This thread works through a computed minibinder against a bacterial protein of the pyridoxamine 5'-phosphate oxidase family; the target sequence shown may be only one domain of it. Nothing here was tested at the bench: the structures and the effects on binding are all computational predictions.

Target sequence: MMNLENYFTETKGTGIIASANREGEVNTAIFSRPHIAADGTMVFIMGDNRTHANLQANPHASFLFMEAAPGYRGSRFYLTKIAEEENDELVRELCRRCKEVNNPDSMRKRYVVYFYINKQLPLIGTEE

Starting binder sequence: NNREEAFRKVLEELEEIGKGDKILARSVKFLRENLADAEIVKVVMEPLIKLLEKEGKISSKEAKELIEFVKSQ

The two are predicted to dock like this:
């Protein structure tokens, strides 16, 4: 069994969130490695961007993480947004552990977004 | 409407069951703001109920019944 918080703390790689609007128009964007909360939810910090806008109308998401090592190692995560908050202190605390791809400028809105992990699959493999 | 009222009652039950859990409290707030949108409510409530089950706050039978009730709305 993998401890995901330790995994994302210790493993460098590229992370991509896929989201869609209500009509199913898909978007992908690069995100820093997430945090894993004590209850097992996956946590991302997001600005006021297309990904966040999509999630307001459609809570389905997918997170693809590709390790920065050869061999196409990594995981795909099927996610459901279940909560969010605006909390500048929590944003600053969480950013100390994960680098943001988007600029964490204090003049921009930041959301702490919580996801239930429906399923985790290997990066390369058959979907169940 | 009757569907929105049904969702509100489930949400009140979930809020009481998960009292003291910060993530659950924020999920309840998110759901309350979206009660008129049945697609969002149905999609979000299922994982929320599963989280409560995983934490031992409701039984597997109760979780299944709640999920089926929500889906039937």
């Amino acid at each position: 069994m993998m401890n995901l918080e330790n995994y994302f703390t210790e493993t460098k790689g590229t992370g991509i969130i896929a989201s869609a609007n209500r009509e199913g128009e898909v978007n992908t964007a690069i995100f820093s490695r997430p945090h894993i909360a004590a209850d097992g939810t996956m946590v991302f910090i997001m600005g006021d961007n297309r990904t966040h806008a999509n999630l307001q109308a459609n809570p389905h998401a997918s997170f693809l993480f590709m390790e920065a090592a050869p061999g196409y190692r990594g995981s795909r995560f099927y996610l459901t947004k279940i909560a969010e908050e605006e909390n500048d202190e929590l944003v600053r605390e969480l950013c100390r552990r994960c680098k943001e791809v988007n600029n964490p400028d204090s003049m921009r809105k930041r959301y702490v977004v919580y996801f239930y992990i429906n399923k985790q699959l290997p990066l390369i493999g058959t979907e169940e | 409407n009757n569907r929105e009222e049904a969702f509100r009652k489930v949400l009140e039950e979930l809020e009481e069951i998960g009292k003291g859990d910060k993530i659950l409290a924020r999920s309840v707030k998110f759901l309350r703001e979206n009660l008129a949108d049945a697609e969002i409510v149905k999609v979000v409530m299922e994982p929320l109920i599963k989280l409560l089950e995983k934490e031992g706050k409701i039984s597997s039978k109760e979780a299944k019944e709640l999920i089926e009730f929500v889906k039937s709305q």

The site on the target is mostly strand surface. Target residues T80, K81, I82, A83, E84 and E85 run along one stretch, with T41, H60, Y114, Y116 and I117 also in strands. A short helical piece adds Q56 and A57, and loops supply R22, D39 and P59. So the binder faces a greasy, partly aromatic middle (I82, Y114, Y116, P59) with charges around it: acidic D39, E84 and E85, basic R22 and K81.

The starting binder meets this with its second and third helices and the loops next to them. Binder residues I23, R26, S27 and F30 come from helix 2, while I40, V43, V44, P47, K50 and L51 come from helix 3. Binder D37 and E39 both pair with target R22. Each mutant below was compared with the best design at that point, which I'll call the parent sequence.

**Mutant 1: R26D**

The substitution was R26→D, in helix 2 of the binder. In the parent sequence, R26 lay against target E85 and formed a salt bridge with it. Placed in the parent, R26→D was predicted to leave binding to the target where it was, so the parent stayed unchanged. The new D26 sat against target A83 and hydrogen-bonded to the backbone of E84. An acid beside E84 and E85 looks like a poor idea on charge, but binder K22 picked up a salt bridge with E85 in this model, which may have made up for the lost one.

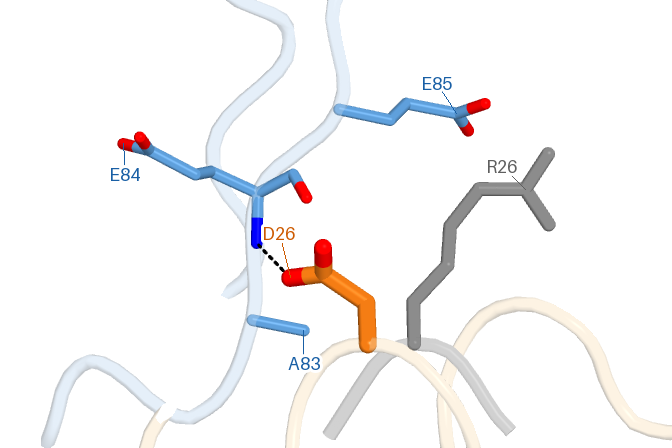
Close-up of R26D, with the old side chain in gray, the new one in orange and target residues A83, E84 and E85 in blue. The close-ups each come from a single predicted structure, whose polar contacts are dashed; some don't hold up in repeat predictions, and the text doesn't count them.

**Mutant 2: K50M**

This one carried K50→M, in helix 3. The parent's lysine lay along the ring of target Y116. Carrying the substitution, the binder was predicted to be unchanged in binding, and the parent sequence was kept. M50 rested on Y116 just as the lysine had. Methionine is long and uncharged, so the likely reading is that this contact didn't depend on lysine's positive charge.

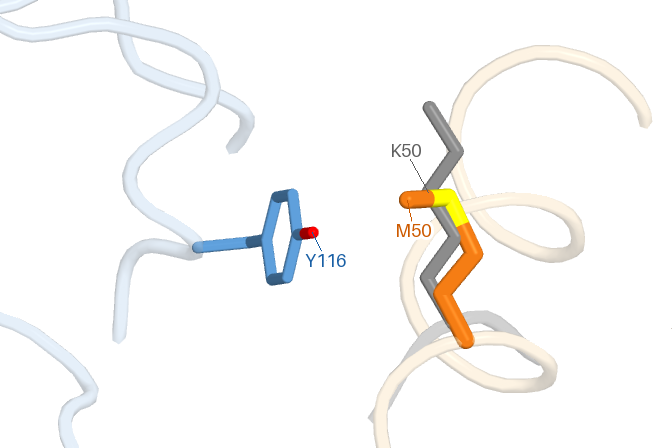
Close-up of K50M beside target residue Y116.

**Mutant 3: S27W**

Here the substitution was S27→W, in helix 2. The parent's serine is small and polar, and its side chain hydrogen-bonded to the backbone of target I82. Set against the parent sequence, the S27→W variant was predicted to be far inferior in binding, and it was dropped. The model no longer settled on a dependable way of docking, so there are no new contacts to interpret. Tryptophan is far bulkier than serine, and probably there wasn't room for it at this spot.

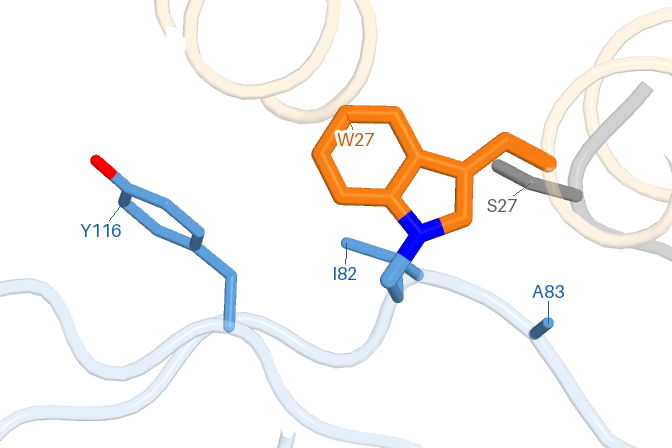
Close-up of S27W with target residues I82, A83 and Y116.

**Mutant 4: K54R**

The substitution was K54→R, toward the end of helix 3. The parent's lysine made only marginal contact with target D39. In the K54→R variant, the interaction with the target was predicted to be preserved, no better and no worse, so the parent sequence carried on. R54 did gain a hydrogen bond to the backbone of D39. Both side chains are positively charged, which suits a spot near an acid, and the extra bond seems to have added little.

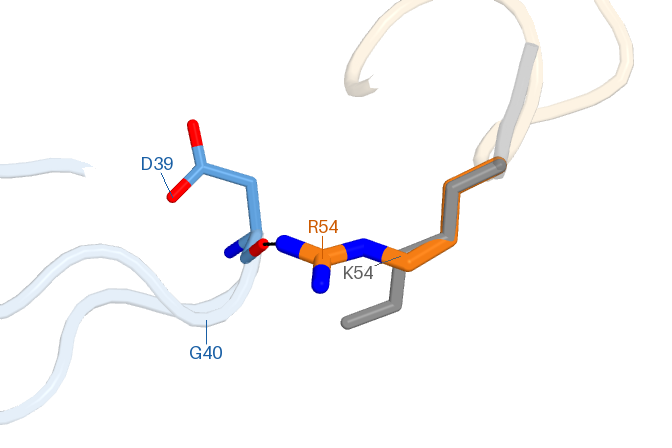
Close-up of K54R with target residues D39 and G40.

**Mutant 5: E55Y**

E55→Y changed the next residue along helix 3. The parent's glutamate grazed target D39, acid near acid. This binder was predicted to bind as strongly as the parent sequence, which therefore stayed in place. Y55 lay against D39 and hydrogen-bonded to its backbone. Swapping a negative charge for a neutral aromatic with a polar hydroxyl looks sensible next to an acid, yet the added contact brought no predicted gain, perhaps because this is the margin of the interface.

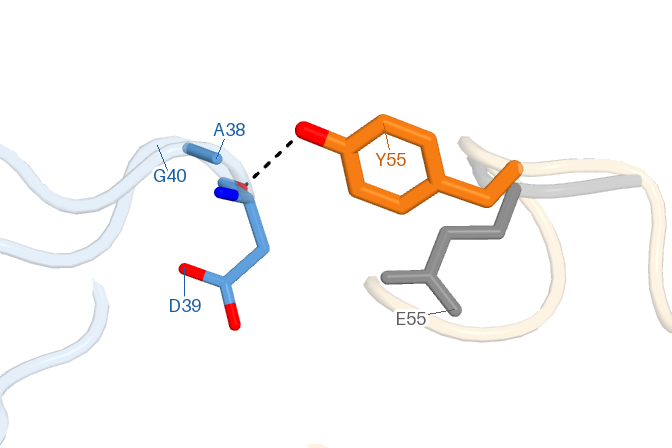
Close-up of E55Y with target residues A38, D39 and G40.

**Mutant 6: V43W**

The substitution was V43→W, in the middle of helix 3. In the parent, V43 sat against target P59 and H60. Following V43→W, the target was predicted to be bound as well as by the parent sequence, and the parent was retained. W43 covered the same two residues, P59 and H60. The site evidently tolerated a much larger aromatic here, though the extra size bought nothing. The close approach of binder D21 to target D39, two like charges, also disappeared without a visible effect.

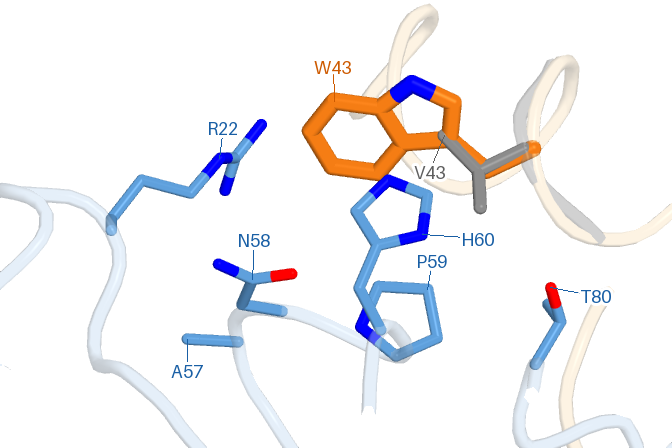
Close-up of V43W with target residues R22, A57, N58, P59, H60 and T80.

**Mutant 7: S27D**

This mutant returned to helix 2 with S27→D. The parent still had the serine, hydrogen-bonded through its side chain to the backbone of target I82. Placed in the parent, S27→D was predicted to shift binding strongly in the unfavorable direction, and it was discarded. Again the model gave no trustworthy docked arrangement. Aspartate is not much larger than serine, so bulk alone is a weaker explanation than it was for tryptophan; the added negative charge is the more likely problem.

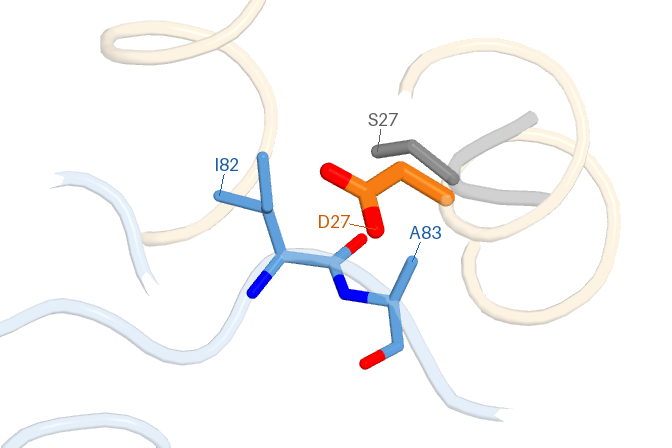
Close-up of S27D, the variant laid onto the earlier design's pose, with target residues I82 and A83.

**Mutant 8: K50L**

K50→L put another uncharged side chain where the parent's lysine lay against target Y116. Carrying it, the binder was predicted to be unchanged in binding, so K50 stayed in the parent sequence. L50 made only slight contact with Y116, less than lysine or methionine did. Leucine is shorter than either, which probably explains the thinner contact, and the prediction suggests that this contact alone wasn't decisive.

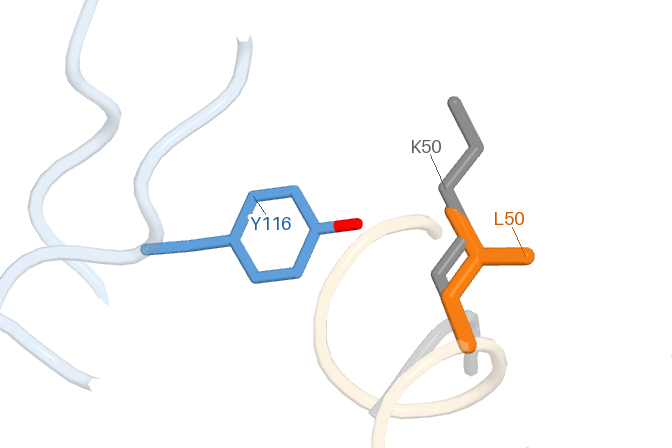
Close-up of K50L beside target residue Y116.

**Mutant 9: D37L**

The substitution was D37→L, in the loop between helices 2 and 3. The parent's aspartate formed a salt bridge with target R22. Set against the parent sequence, the D37→L variant was predicted to be inferior in binding, and it was not kept. L37 hardly met R22. Elsewhere, binder L48 gained contact with target I82 and binder F30 lost its contact with target K81. The likeliest cause is the missing negative charge, since leucine can't pair with an arginine.

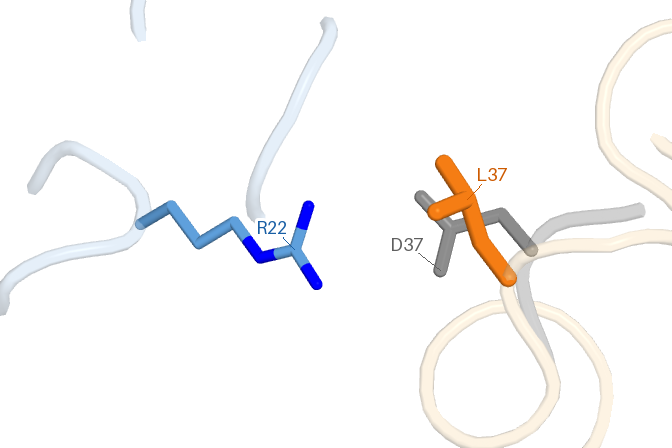
Close-up of D37L beside target residue R22.

**Mutant 10: E39G**

E39→G came at the start of helix 3. The parent's glutamate also formed a salt bridge with target R22, alongside D37. In the E39→G variant, the interaction with the target was predicted to be preserved, and the parent sequence was left as it was. G39 has no side chain to reach with, and it made no lasting contact with the target. Binder D37 was still there as an acidic partner for R22, so E39's charge may have been redundant.

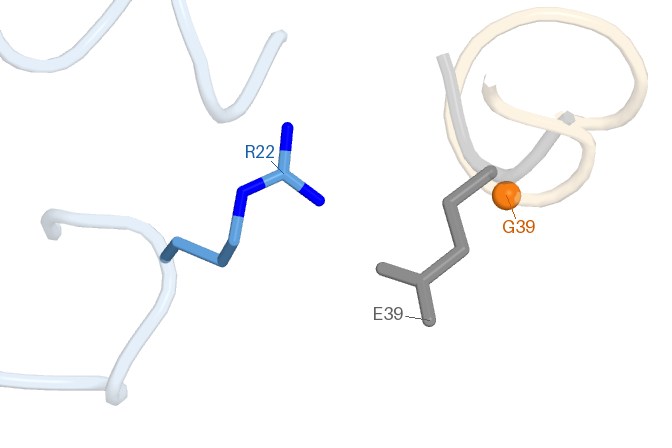
Close-up of E39G beside target residue R22.

**Mutant 11: I23T**

The substitution was I23→T, near the start of helix 2. The parent's isoleucine lay against target D39 and Y114. This binder was predicted to bind more strongly than the parent sequence, so I23→T was carried forward into a new parent. T23 hydrogen-bonded to D39. A plausible reason is polarity: threonine can satisfy an acidic neighbor in a way a purely greasy isoleucine can't.

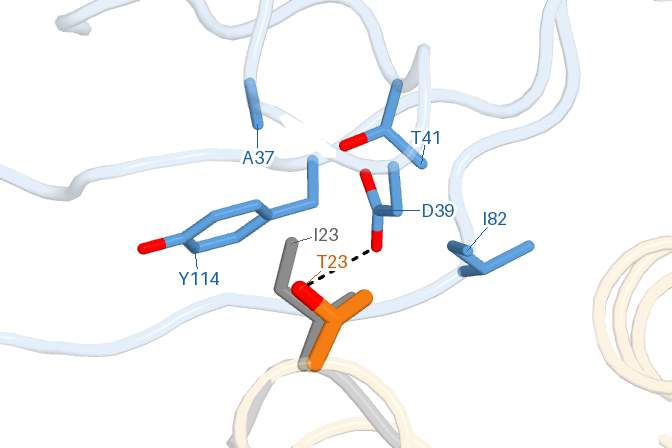
Close-up of I23T with target residues A37, D39, T41, I82 and Y114.

**Mutant 12: V44I**

With T23 now in the parent sequence, V44→I was made in helix 3. V44 sat against target P59 and I82. Following the substitution, the target was predicted to be bound as well as by the parent sequence, and V44 was kept. I44 touched the same pair, P59 and I82, while binder F30 lost its contact with target K81. Valine and isoleucine are both greasy and close in size, so a flat result is easy to accept.

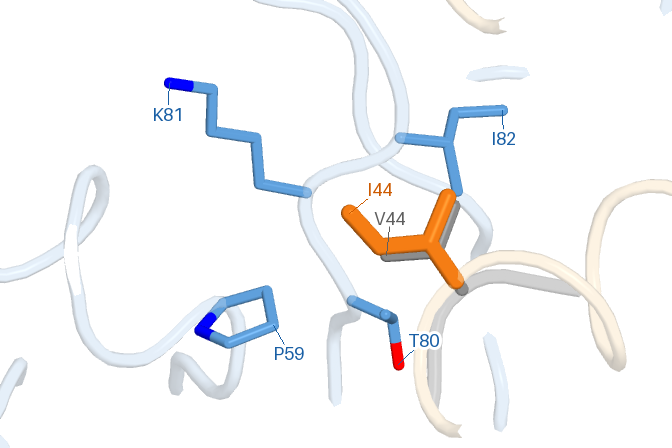
Close-up of V44I with target residues P59, T80, K81 and I82.

**Mutant 13: D37T**

D37→T revisited the loop position whose aspartate paired with target R22. Placed in the parent, D37→T was predicted to shift binding unfavorably, and the parent sequence kept its aspartate. T37 made only a faint contact with R22. Threonine is polar but uncharged, so together with the leucine result this suggests that the negative charge matters here, and polarity alone doesn't replace it.

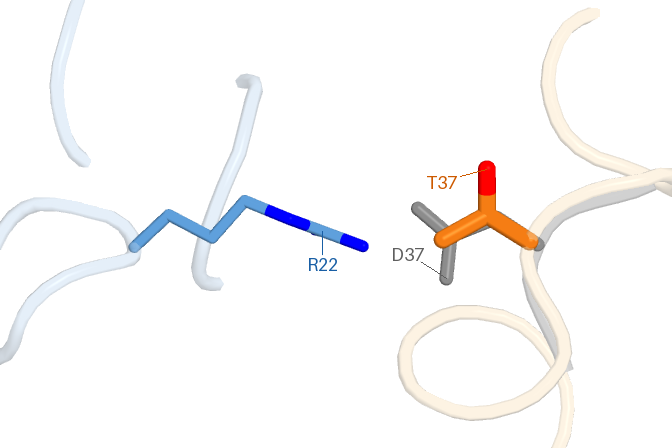
Close-up of D37T beside target residue R22.

**Mutant 14: L51F**

The substitution was L51→F, in helix 3. In the parent sequence, L51 lay against target T41 and Y116. Carrying L51→F, the binder was predicted to be badly impaired in binding, and the substitution was rejected. No reliable docked arrangement came out of the model. Phenylalanine is also greasy, so the loss probably has more to do with its bulkier, rigid ring than with polarity.

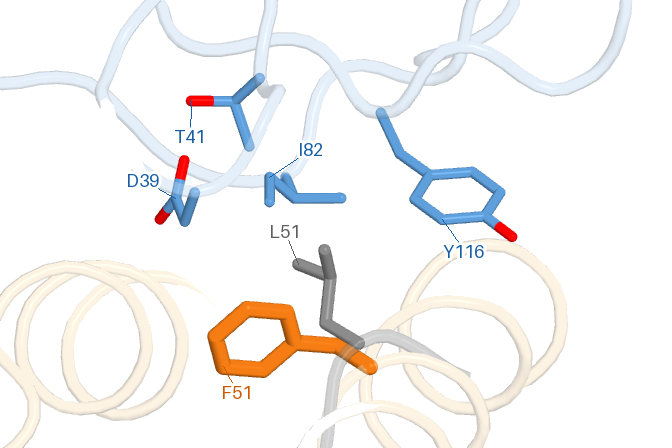
Close-up of L51F with target residues D39, T41, I82 and Y116.

**Mutant 15: F30R**

F30→R was in helix 2. The parent's phenylalanine lay over target K81. Set against the parent sequence, the F30→R variant was predicted to be far inferior in binding, so F30 stayed. The docked arrangement was lost here too. Arginine brings a positive charge to a spot next to a lysine, and that repulsion is a reasonable suspect, even with target E84 and E85 not far off.

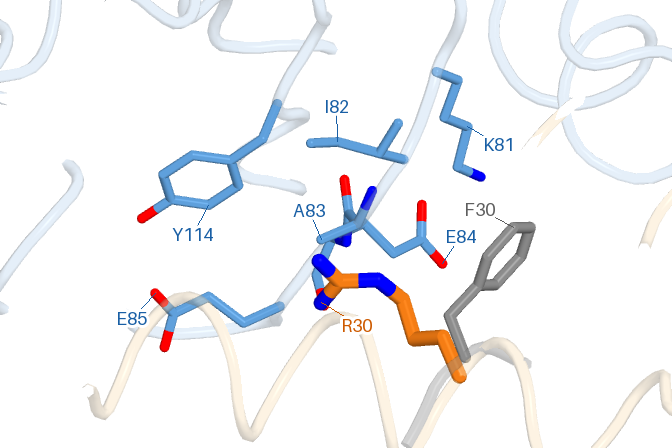
Close-up of F30R, the variant laid onto the earlier design's pose, with target residues K81, I82, A83, E84, E85 and Y114.

**Mutant 16: P47A**

The substitution was P47→A, in helix 3. The parent's proline touched target T80, I82 and Y116. In the P47→A variant, the interaction with the target was predicted to be strengthened, and A47 joined T23 in the new parent sequence. A47 kept T80 and Y116 but lost I82, as you'd expect from a smaller side chain. Fewer contacts don't explain a gain, so the cause stays open.

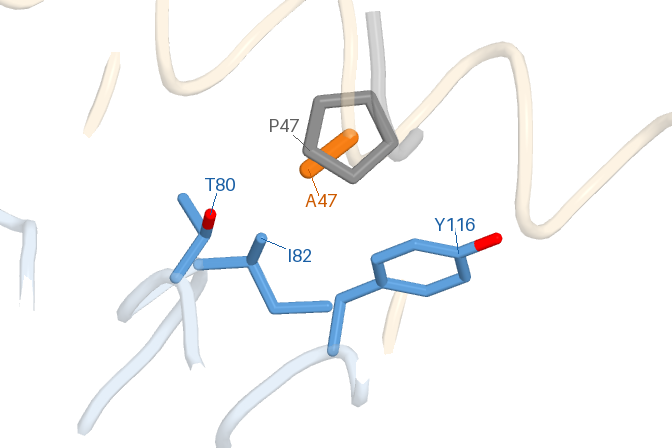
Close-up of P47A with target residues T80, I82 and Y116.

**Mutant 17: F30Q**

F30→Q was made in the parent that already had T23 and A47. F30 still lay over target K81. This binder was predicted to bind much more strongly than the parent sequence, and Q30 was carried forward. Q30 hydrogen-bonded to the backbone of target E84. Around it, T23 gave up its hydrogen bond to D39 and settled against I82 and Y114, D21 came into contact with D39, and R26 lost Y114. Glutamine is polar without being charged, so it may suit this spot by bonding to the strand without repelling K81.

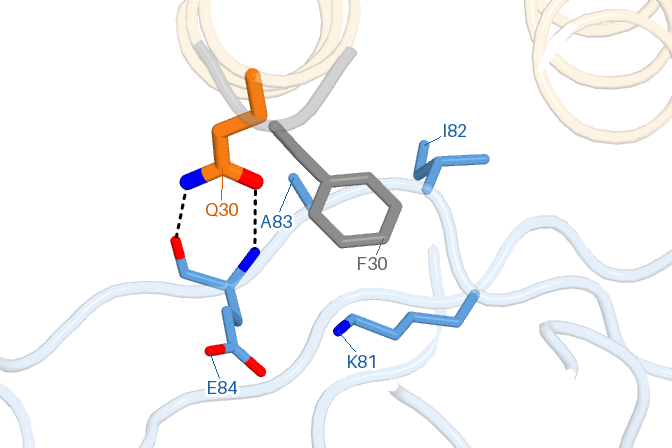
Close-up of F30Q with target residues K81, I82, A83 and E84.

**Mutant 18: K50V**

K50→V was tested in the parent carrying T23, Q30 and A47. K50 still lay against target Y116. Following the substitution, the target was predicted to be bound worse than by the parent sequence, so the lysine stayed. V50 still touched Y116, and binder K54 gained a hydrogen bond to that tyrosine, but binder D21 and L51 both lost contact with target D39. Those losses may contribute. The contact at position 50 itself doesn't explain the drop, especially as leucine touched Y116 less and cost nothing in an earlier parent.

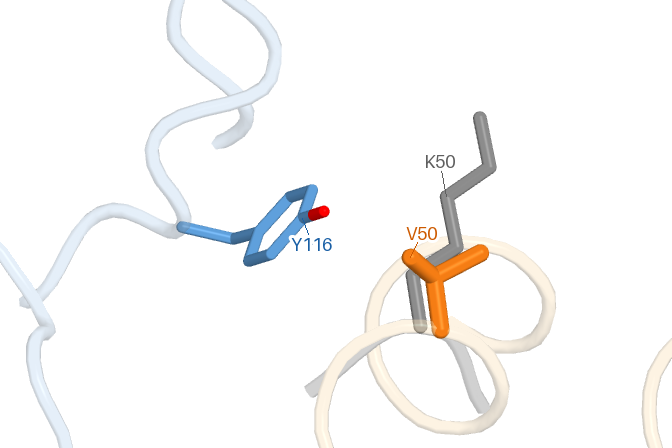
Close-up of K50V beside target residue Y116.

**Where it ended up**

The overall best was the parent sequence with I23→T + F30→Q + P47→A, predicted to bind far better than the starting design.

Final binder sequence: NNREEAFRKVLEELEEIGKGDKTLARSVKQLRENLADAEIVKVVMEALIKLLEKEGKISSKEAKELIEFVKSQ

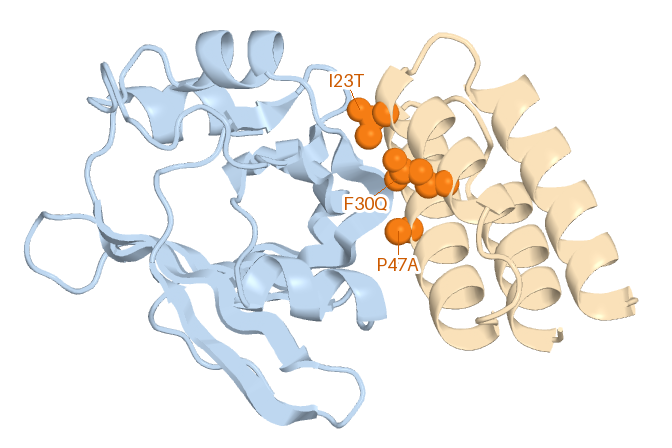
The whole final complex, with the target in pale blue, the binder in pale orange and the side chains that differ from the start shown as orange spheres.

**What this target wants from a binder**

The predictions favor a greasy helix 3 laid over target P59, I82 and Y116. I40, V43, V44, L48 and L51 supply most of that surface in the final model. Position 51 favors leucine, and phenylalanine there was predicted to be very costly. Positions 43 and 44 were more forgiving, accepting tryptophan and isoleucine respectively with no predicted change. At position 47, small alanine was favored over proline, for reasons the contacts don't show. Position 50 accepted lysine, methionine or leucine, but valine is best avoided.

Helix 2 favors small or polar, uncharged side chains where it crosses the target's strand. Position 27 should stay serine, whose side chain bonds to the backbone of I82; both a bulky aromatic and an acid were predicted to ruin it. Position 30 favors glutamine, which reaches the backbone of E84, and arginine beside K81 should be avoided. Position 23 favors threonine over isoleucine, although its hydrogen bond to D39 was gone in the final model, so that bond may not be the whole story. Position 26 seems flexible, since arginine and aspartate came out alike.

In the loop, position 37 favors an acid to pair with target R22, and both neutral replacements were predicted to weaken binding. The second acid, at position 39, looked dispensable while D37 was present. Near D39, extra hydrogen bonds from positions 54 and 55 brought no predicted benefit, so the edge of the site looks like a poor place to seek large gains.